The target was a GRAM domain-containing protein from Bacillaceae, with this sequence: MGLKEQAMKEFQERISSTENIQGMTSAYYEMQNGMSGLVGTPNANPTPVKGILAYTEQQLLFYGEIFGKLPISLQIPFHQINKIKETKHVFALFKTFPAIVVFHQEQEIFTTRGNEEEFIRLQAFFEKIQLISTH

The starting design was an 88-residue helical minibinder: DDFEILLLIIYSLAVDLAFSFLDDDDADYLYDQFADLFKEEFEKGKEDDEKSIKEVKKSVLDTAEEYVKKSGNEDFYEFYDFLKKLLQ

The site combined strands and loops. The binder's first helix ran past the target's Phe67 and Pro48 toward Arg113 and the loop from Leu93 to Lys95. Its second helix faced the target's Tyr28, Lys50, Phe67 and Lys69. Every structure here was predicted, and every effect was judged from the computed interface rather than measured. Each variant was compared with the reference, the best design up to that point.

The first variant had valine in place of the binder's Ile5, aspartate in place of Tyr31, and glutamine in place of both Phe38 and Phe42. Computed binding went down sharply. The original aromatic rings had covered the target's Tyr28, Pro48, Phe67 and Lys69, so losing that cover was a plausible cause, but the variant could not be placed reliably.

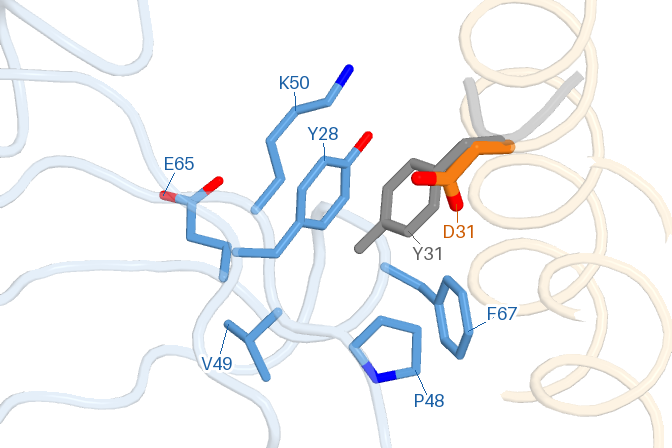
Aspartate in place of Tyr31, overlaid on the earlier pose near the target's Tyr28, Pro48 and Lys50, with the old side chain gray, the new one orange and target residues blue. Throughout, dashed lines are the polar contacts of just the one model drawn; the description keeps to bonds found in a majority of the models.

Next came aspartate in place of Ser20 and tyrosine in place of Phe42, which were predicted to boost binding. Serine had only grazed the target's loop, whereas aspartate hydrogen-bonded to the backbone of Leu93, Phe94 and Lys95. A carboxylate suits exposed backbone amides, and tyrosine simply kept the old contacts, though neither mutation was tested alone. Both entered the reference.

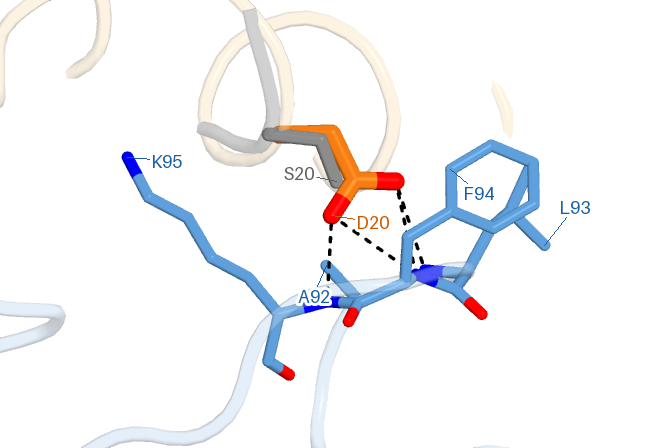
Aspartate in place of Ser20, beside the target's Leu93, Phe94 and Lys95.

Proline in place of Leu7, with glutamine in place of Asp20, was expected to hurt binding. Glutamine kept hydrogen bonds to the target's Phe94 and Lys95 but lost the one to Leu93. Position 7 had no lasting contact either way, although proline may have strained the helix.

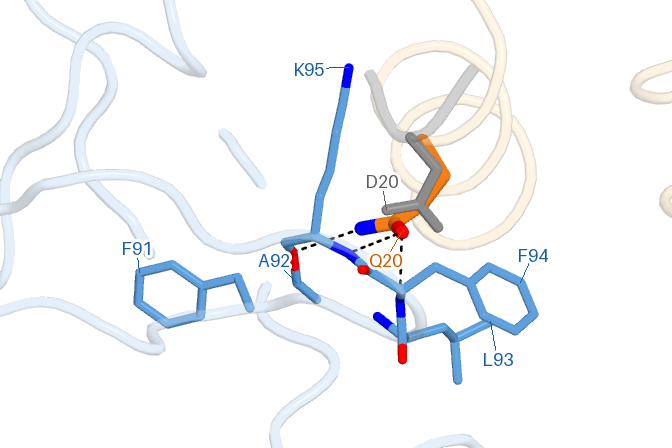
Glutamine in place of Asp20, beside target residues Phe91 through Lys95.

With asparagine in place of Asp16, computed binding went up greatly. Aspartate had formed a salt bridge with the target's Arg113. Asparagine hydrogen-bonded to that arginine, and also to the target's Asn45 and the backbone of Pro46. An amide can donate hydrogen bonds as well as accept them, which probably suited a spot offering a backbone carbonyl. This variant became the reference.

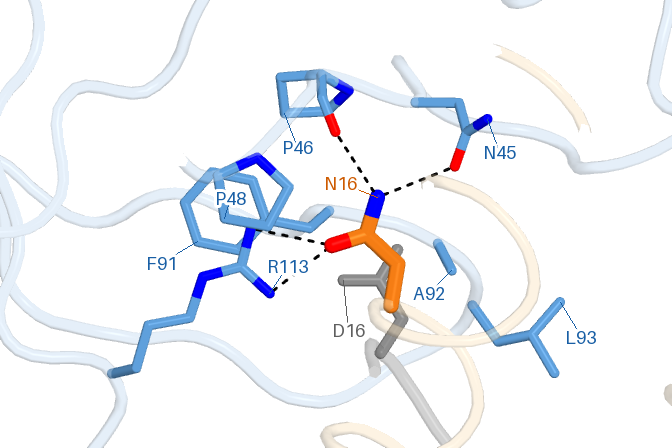
Asparagine in place of Asp16, among the target's Asn45, Pro46 and Arg113.

Another variant combined phenylalanine in place of Tyr11, histidine in place of Phe19, and glutamate in place of both Ser12 and Leu22. It was predicted to diminish binding severely. Glu12 added hydrogen bonds to the target's Met35 and Ser36, but position 19 lost the target's Phe97, and position 22 lost its backbone bond to Lys95. The new polar contacts apparently could not compensate.

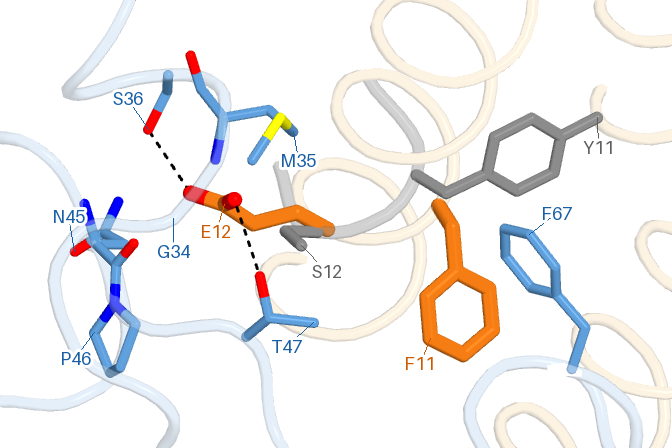
Glutamate in place of Ser12 and phenylalanine in place of Tyr11, near the target's Ser36, Thr47 and Phe67.

Tryptophan in place of Leu8 sent computed binding far down. Leucine had rested against the target's Phe67, and tryptophan touched Ile66 as well. The contacts did not explain the drop, though the ring may have been too bulky to fit comfortably.

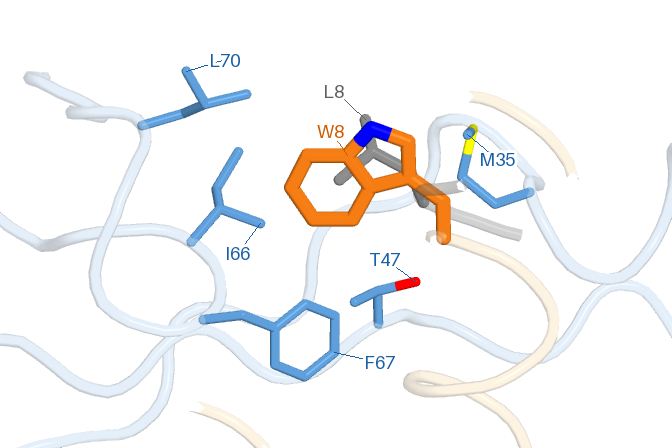
Tryptophan in place of Leu8, near the target's Ile66 and Phe67.

Threonine in place of Ala35 left computed binding about level. Both side chains lay against the target's Phe67, suggesting room for a slightly larger residue but no reward for it. The reference kept alanine.

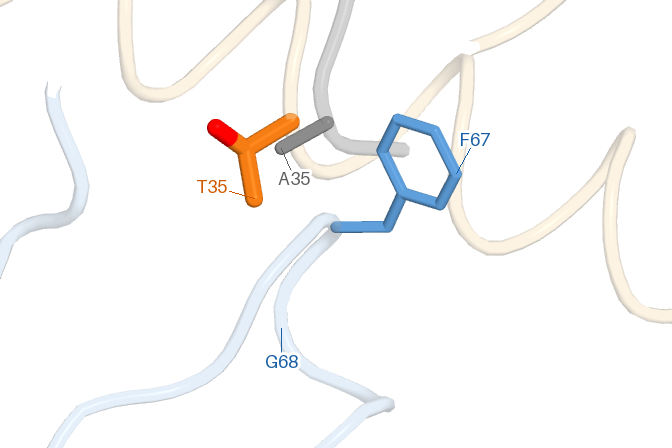
Threonine in place of Ala35, beside the target's Phe67 and Gly68.

Then came alanine in place of both Leu13 and Phe38, glutamate in place of Asp20, and methionine in place of Leu86. Computed binding went down. Like glutamine before it, glutamate missed the backbone of the target's Leu93, perhaps because it was too long. Ala38 still touched the target's Phe67 but no longer reached Lys69 or Leu70. Either loss could have mattered.

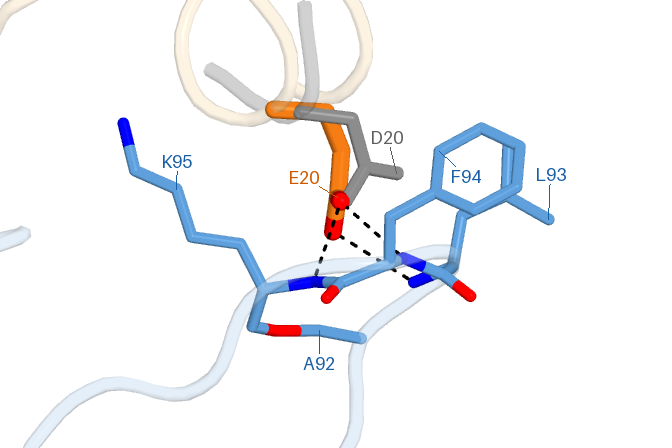
Glutamate in place of Asp20, beside target residues Ala92 through Lys95.

Threonine in place of Val15, tyrosine in place of Phe19, asparagine in place of Asp28 and lysine in place of Phe82 were together expected to hurt binding. Tyr19 gained a hydrogen bond to the target's Tyr28. However, neutral Asn28 gave up the salt bridge to the target's Lys50, and positions 15 and 82 lost hydrophobic contact with its Phe67 and Leu93, respectively.

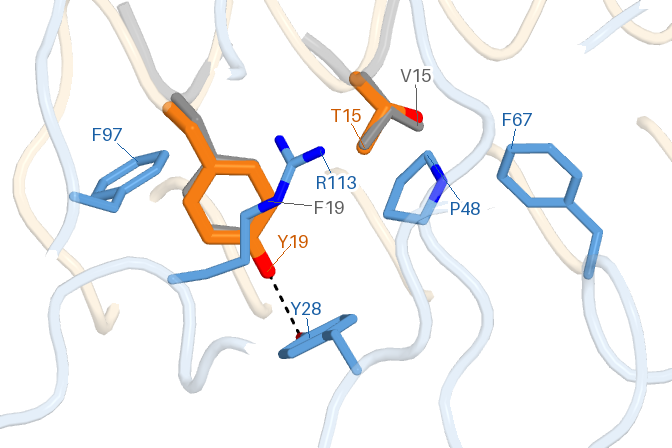
Tyrosine in place of Phe19 and threonine in place of Val15, near the target's Tyr28, Pro48 and Phe97.

Lysine in place of Asn16, paired with phenylalanine in place of Leu22, was predicted to diminish binding greatly. Lysine still bonded to the target's Pro46 backbone but lost Asn45 and Arg113, and its positive charge may have sat poorly near the arginine. Position 22 also let go of the target's Lys95.

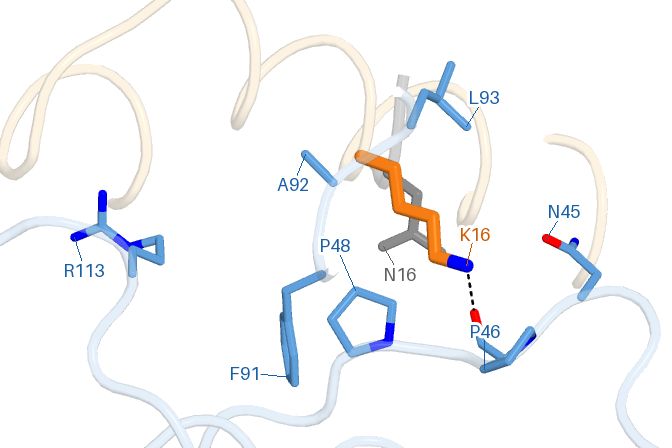
Lysine in place of Asn16, among the target's Asn45, Pro46 and Arg113.

The next variant carried glutamine in place of Ile9, phenylalanine in place of Tyr11, glycine in place of Lys39 and lysine in place of Ser71. Computed binding hardly moved, and the reference stayed. Position 9 lost the target's Met35 and position 39 largely released its Lys69, while position 71 remained off the interface. Phe11 kept the target's Phe67, suggesting that the tyrosine hydroxyl was dispensable.

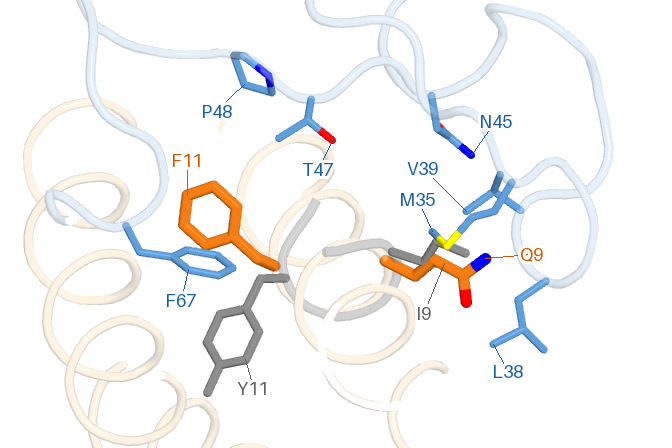
Glutamine in place of Ile9 and phenylalanine in place of Tyr11, near the target's Met35, Val39 and Phe67.

With leucine in place of Asn16 and methionine in place of Ala35, computed binding went down steeply. Leucine touched the target's Pro48, Ala92 and Leu93 but could not make asparagine's side-chain hydrogen bonds. Methionine lost alanine's contact with the target's Phe67, and the whole binder shifted, possibly through crowding, the lost bonds, or both.

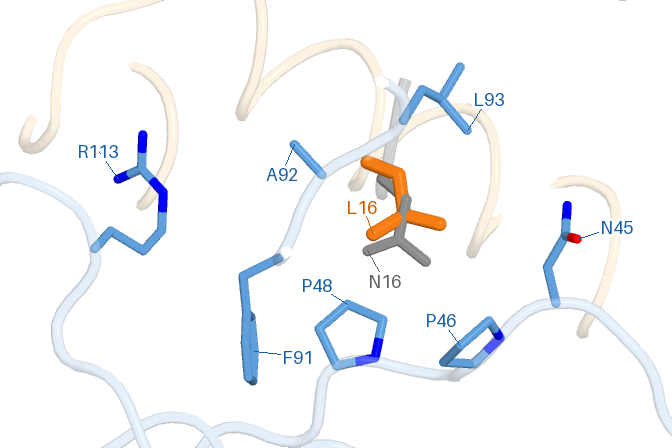
Leucine in place of Asn16, among the target's Pro48, Ala92 and Leu93.

Methionine in place of Phe19, leucine in place of Phe38, and valine in place of both Ala35 and Phe82 were expected to hurt binding badly. The phenylalanines had touched target residues including Phe97, Phe67 and Leu93. No trustworthy arrangement emerged for the variant, so its contacts were unknown, but hydrophobic character alone seemed insufficient.

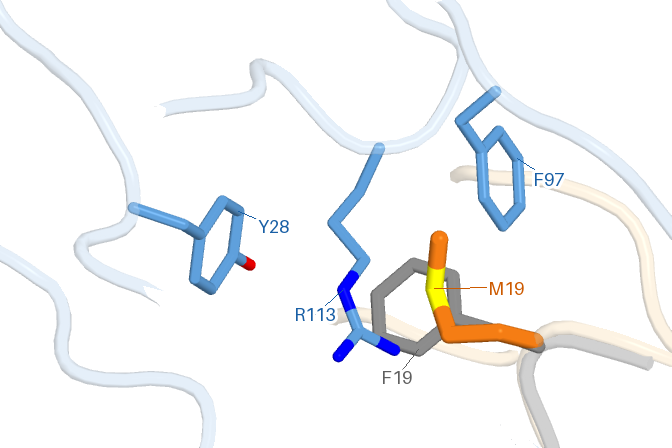
Methionine in place of Phe19, overlaid on the earlier pose near the target's Tyr28, Phe97 and Arg113.

Leucine in place of Glu4, isoleucine in place of Leu8, proline in place of Asp24 and aspartate in place of Glu43 were predicted to boost binding. Leu4 newly reached the target's Leu70, and Ile8 touched its Ile66 and Phe67 without tryptophan's bulk. Pro24 settled against the target's Gly114 and Asn115, which aspartate had only brushed, and Asp43 preserved the salt bridge to its Lys69. Broader packing probably helped, though no mutation could be singled out. All four joined the reference.

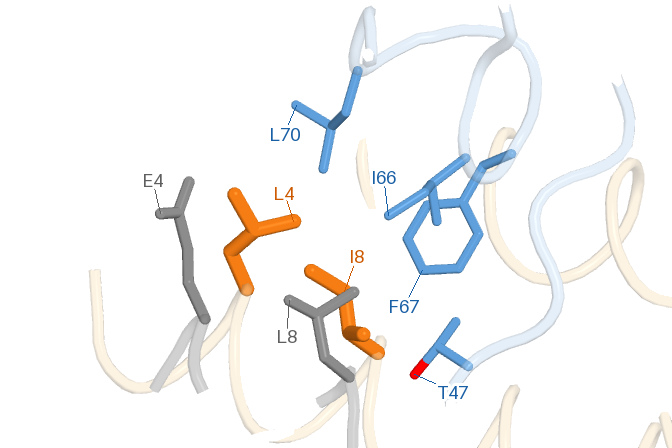
Isoleucine in place of Leu8 and leucine in place of Glu4, near the target's Ile66, Phe67 and Leu70.

Threonine in place of Ala35, now with glycine in place of Lys39, made little difference to computed binding and was not kept. Threonine again met the target's Phe67, while glycine gave up most of the contact with its Lys69.

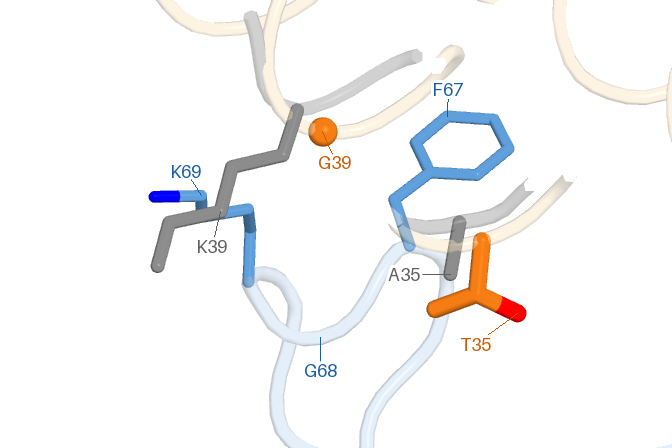
Glycine in place of Lys39 and threonine in place of Ala35, beside the target's Phe67, Gly68 and Lys69.

Glycine in place of Lys39, on its own, was expected neither to help nor to hurt. The lysine's packing against the target's Lys69 therefore seemed to contribute little. The reference was unchanged.

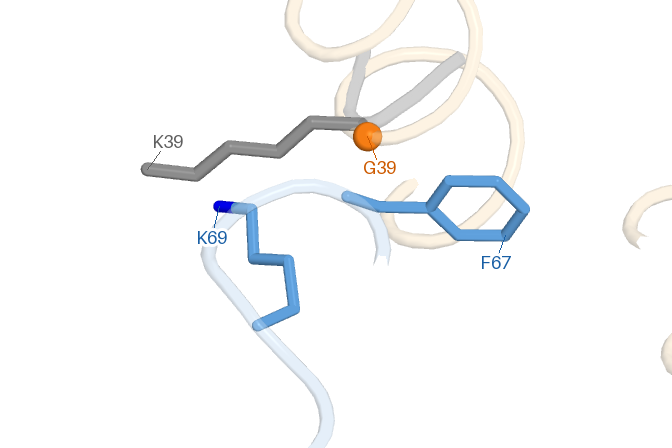
Glycine in place of Lys39, near the target's Phe67 and Lys69.

Serine in place of Gly45, with glutamine in place of Tyr77, brought computed binding down. Neither binder position held a consistent target contact before or after, so the contacts offered no explanation.

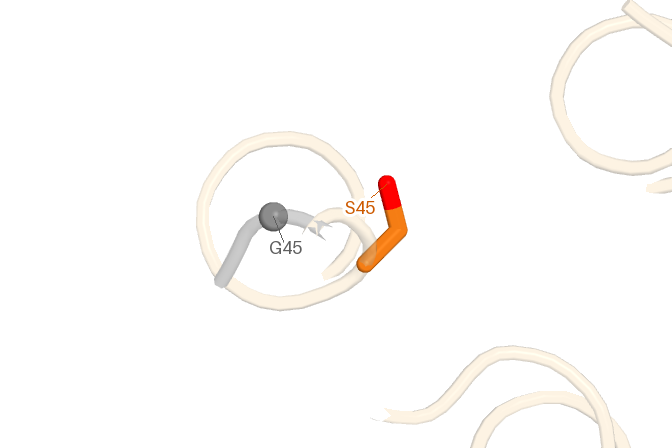
Serine in place of Gly45, with the old binder overlaid on the new pose and no target residue close enough to draw.

The best design overall carried Leu4, Ile8, Asn16, Asp20, Pro24, Tyr42 and Asp43, and its computed binding was far above that of the start. Its sequence was: DDFLILLIIIYSLAVNLAFDFLDPDDADYLYDQFADLFKEEYDKGKEDDEKSIKEVKKSVLDTAEEYVKKSGNEDFYEFYDFLKKLLQ

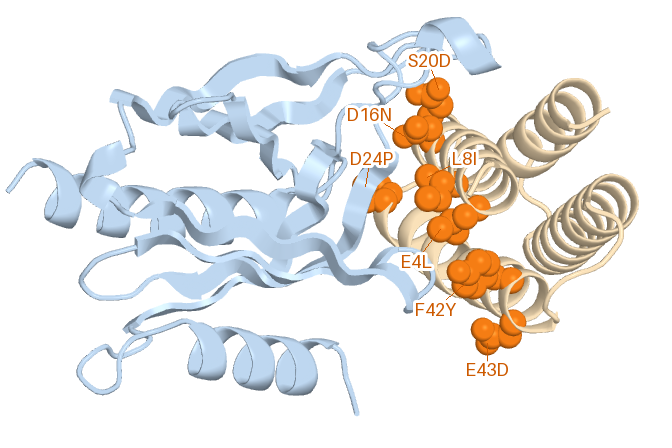
The whole final complex, with the target pale blue, the binder pale orange and side chains that differ from the start as orange spheres.

So what did this target want? The predictions most clearly favored asparagine at binder position 16, bonding to both the target's Pro46 backbone and Arg113. On evidence from combined mutations, they also favored a short aspartate at position 20, against the target's loop around Lys95, and aromatic rings at 19, 31 and 38, covering its Phe97, Tyr28, Pro48 and Phe67. The preferred design set medium-sized aliphatic residues at 4 and 8 against the target's Ile66, Phe67 and Leu70, and proline at 24 against its Gly114 and Asn115. It kept a small residue at 35, with acids at 28, 32 and 43 facing the target's Lys50 and Lys69.

The predictions argued against tryptophan at binder position 8. Less directly, they disfavored lysine or leucine at 16, longer side chains at 20, and replacing several of the interface's aromatic rings at once.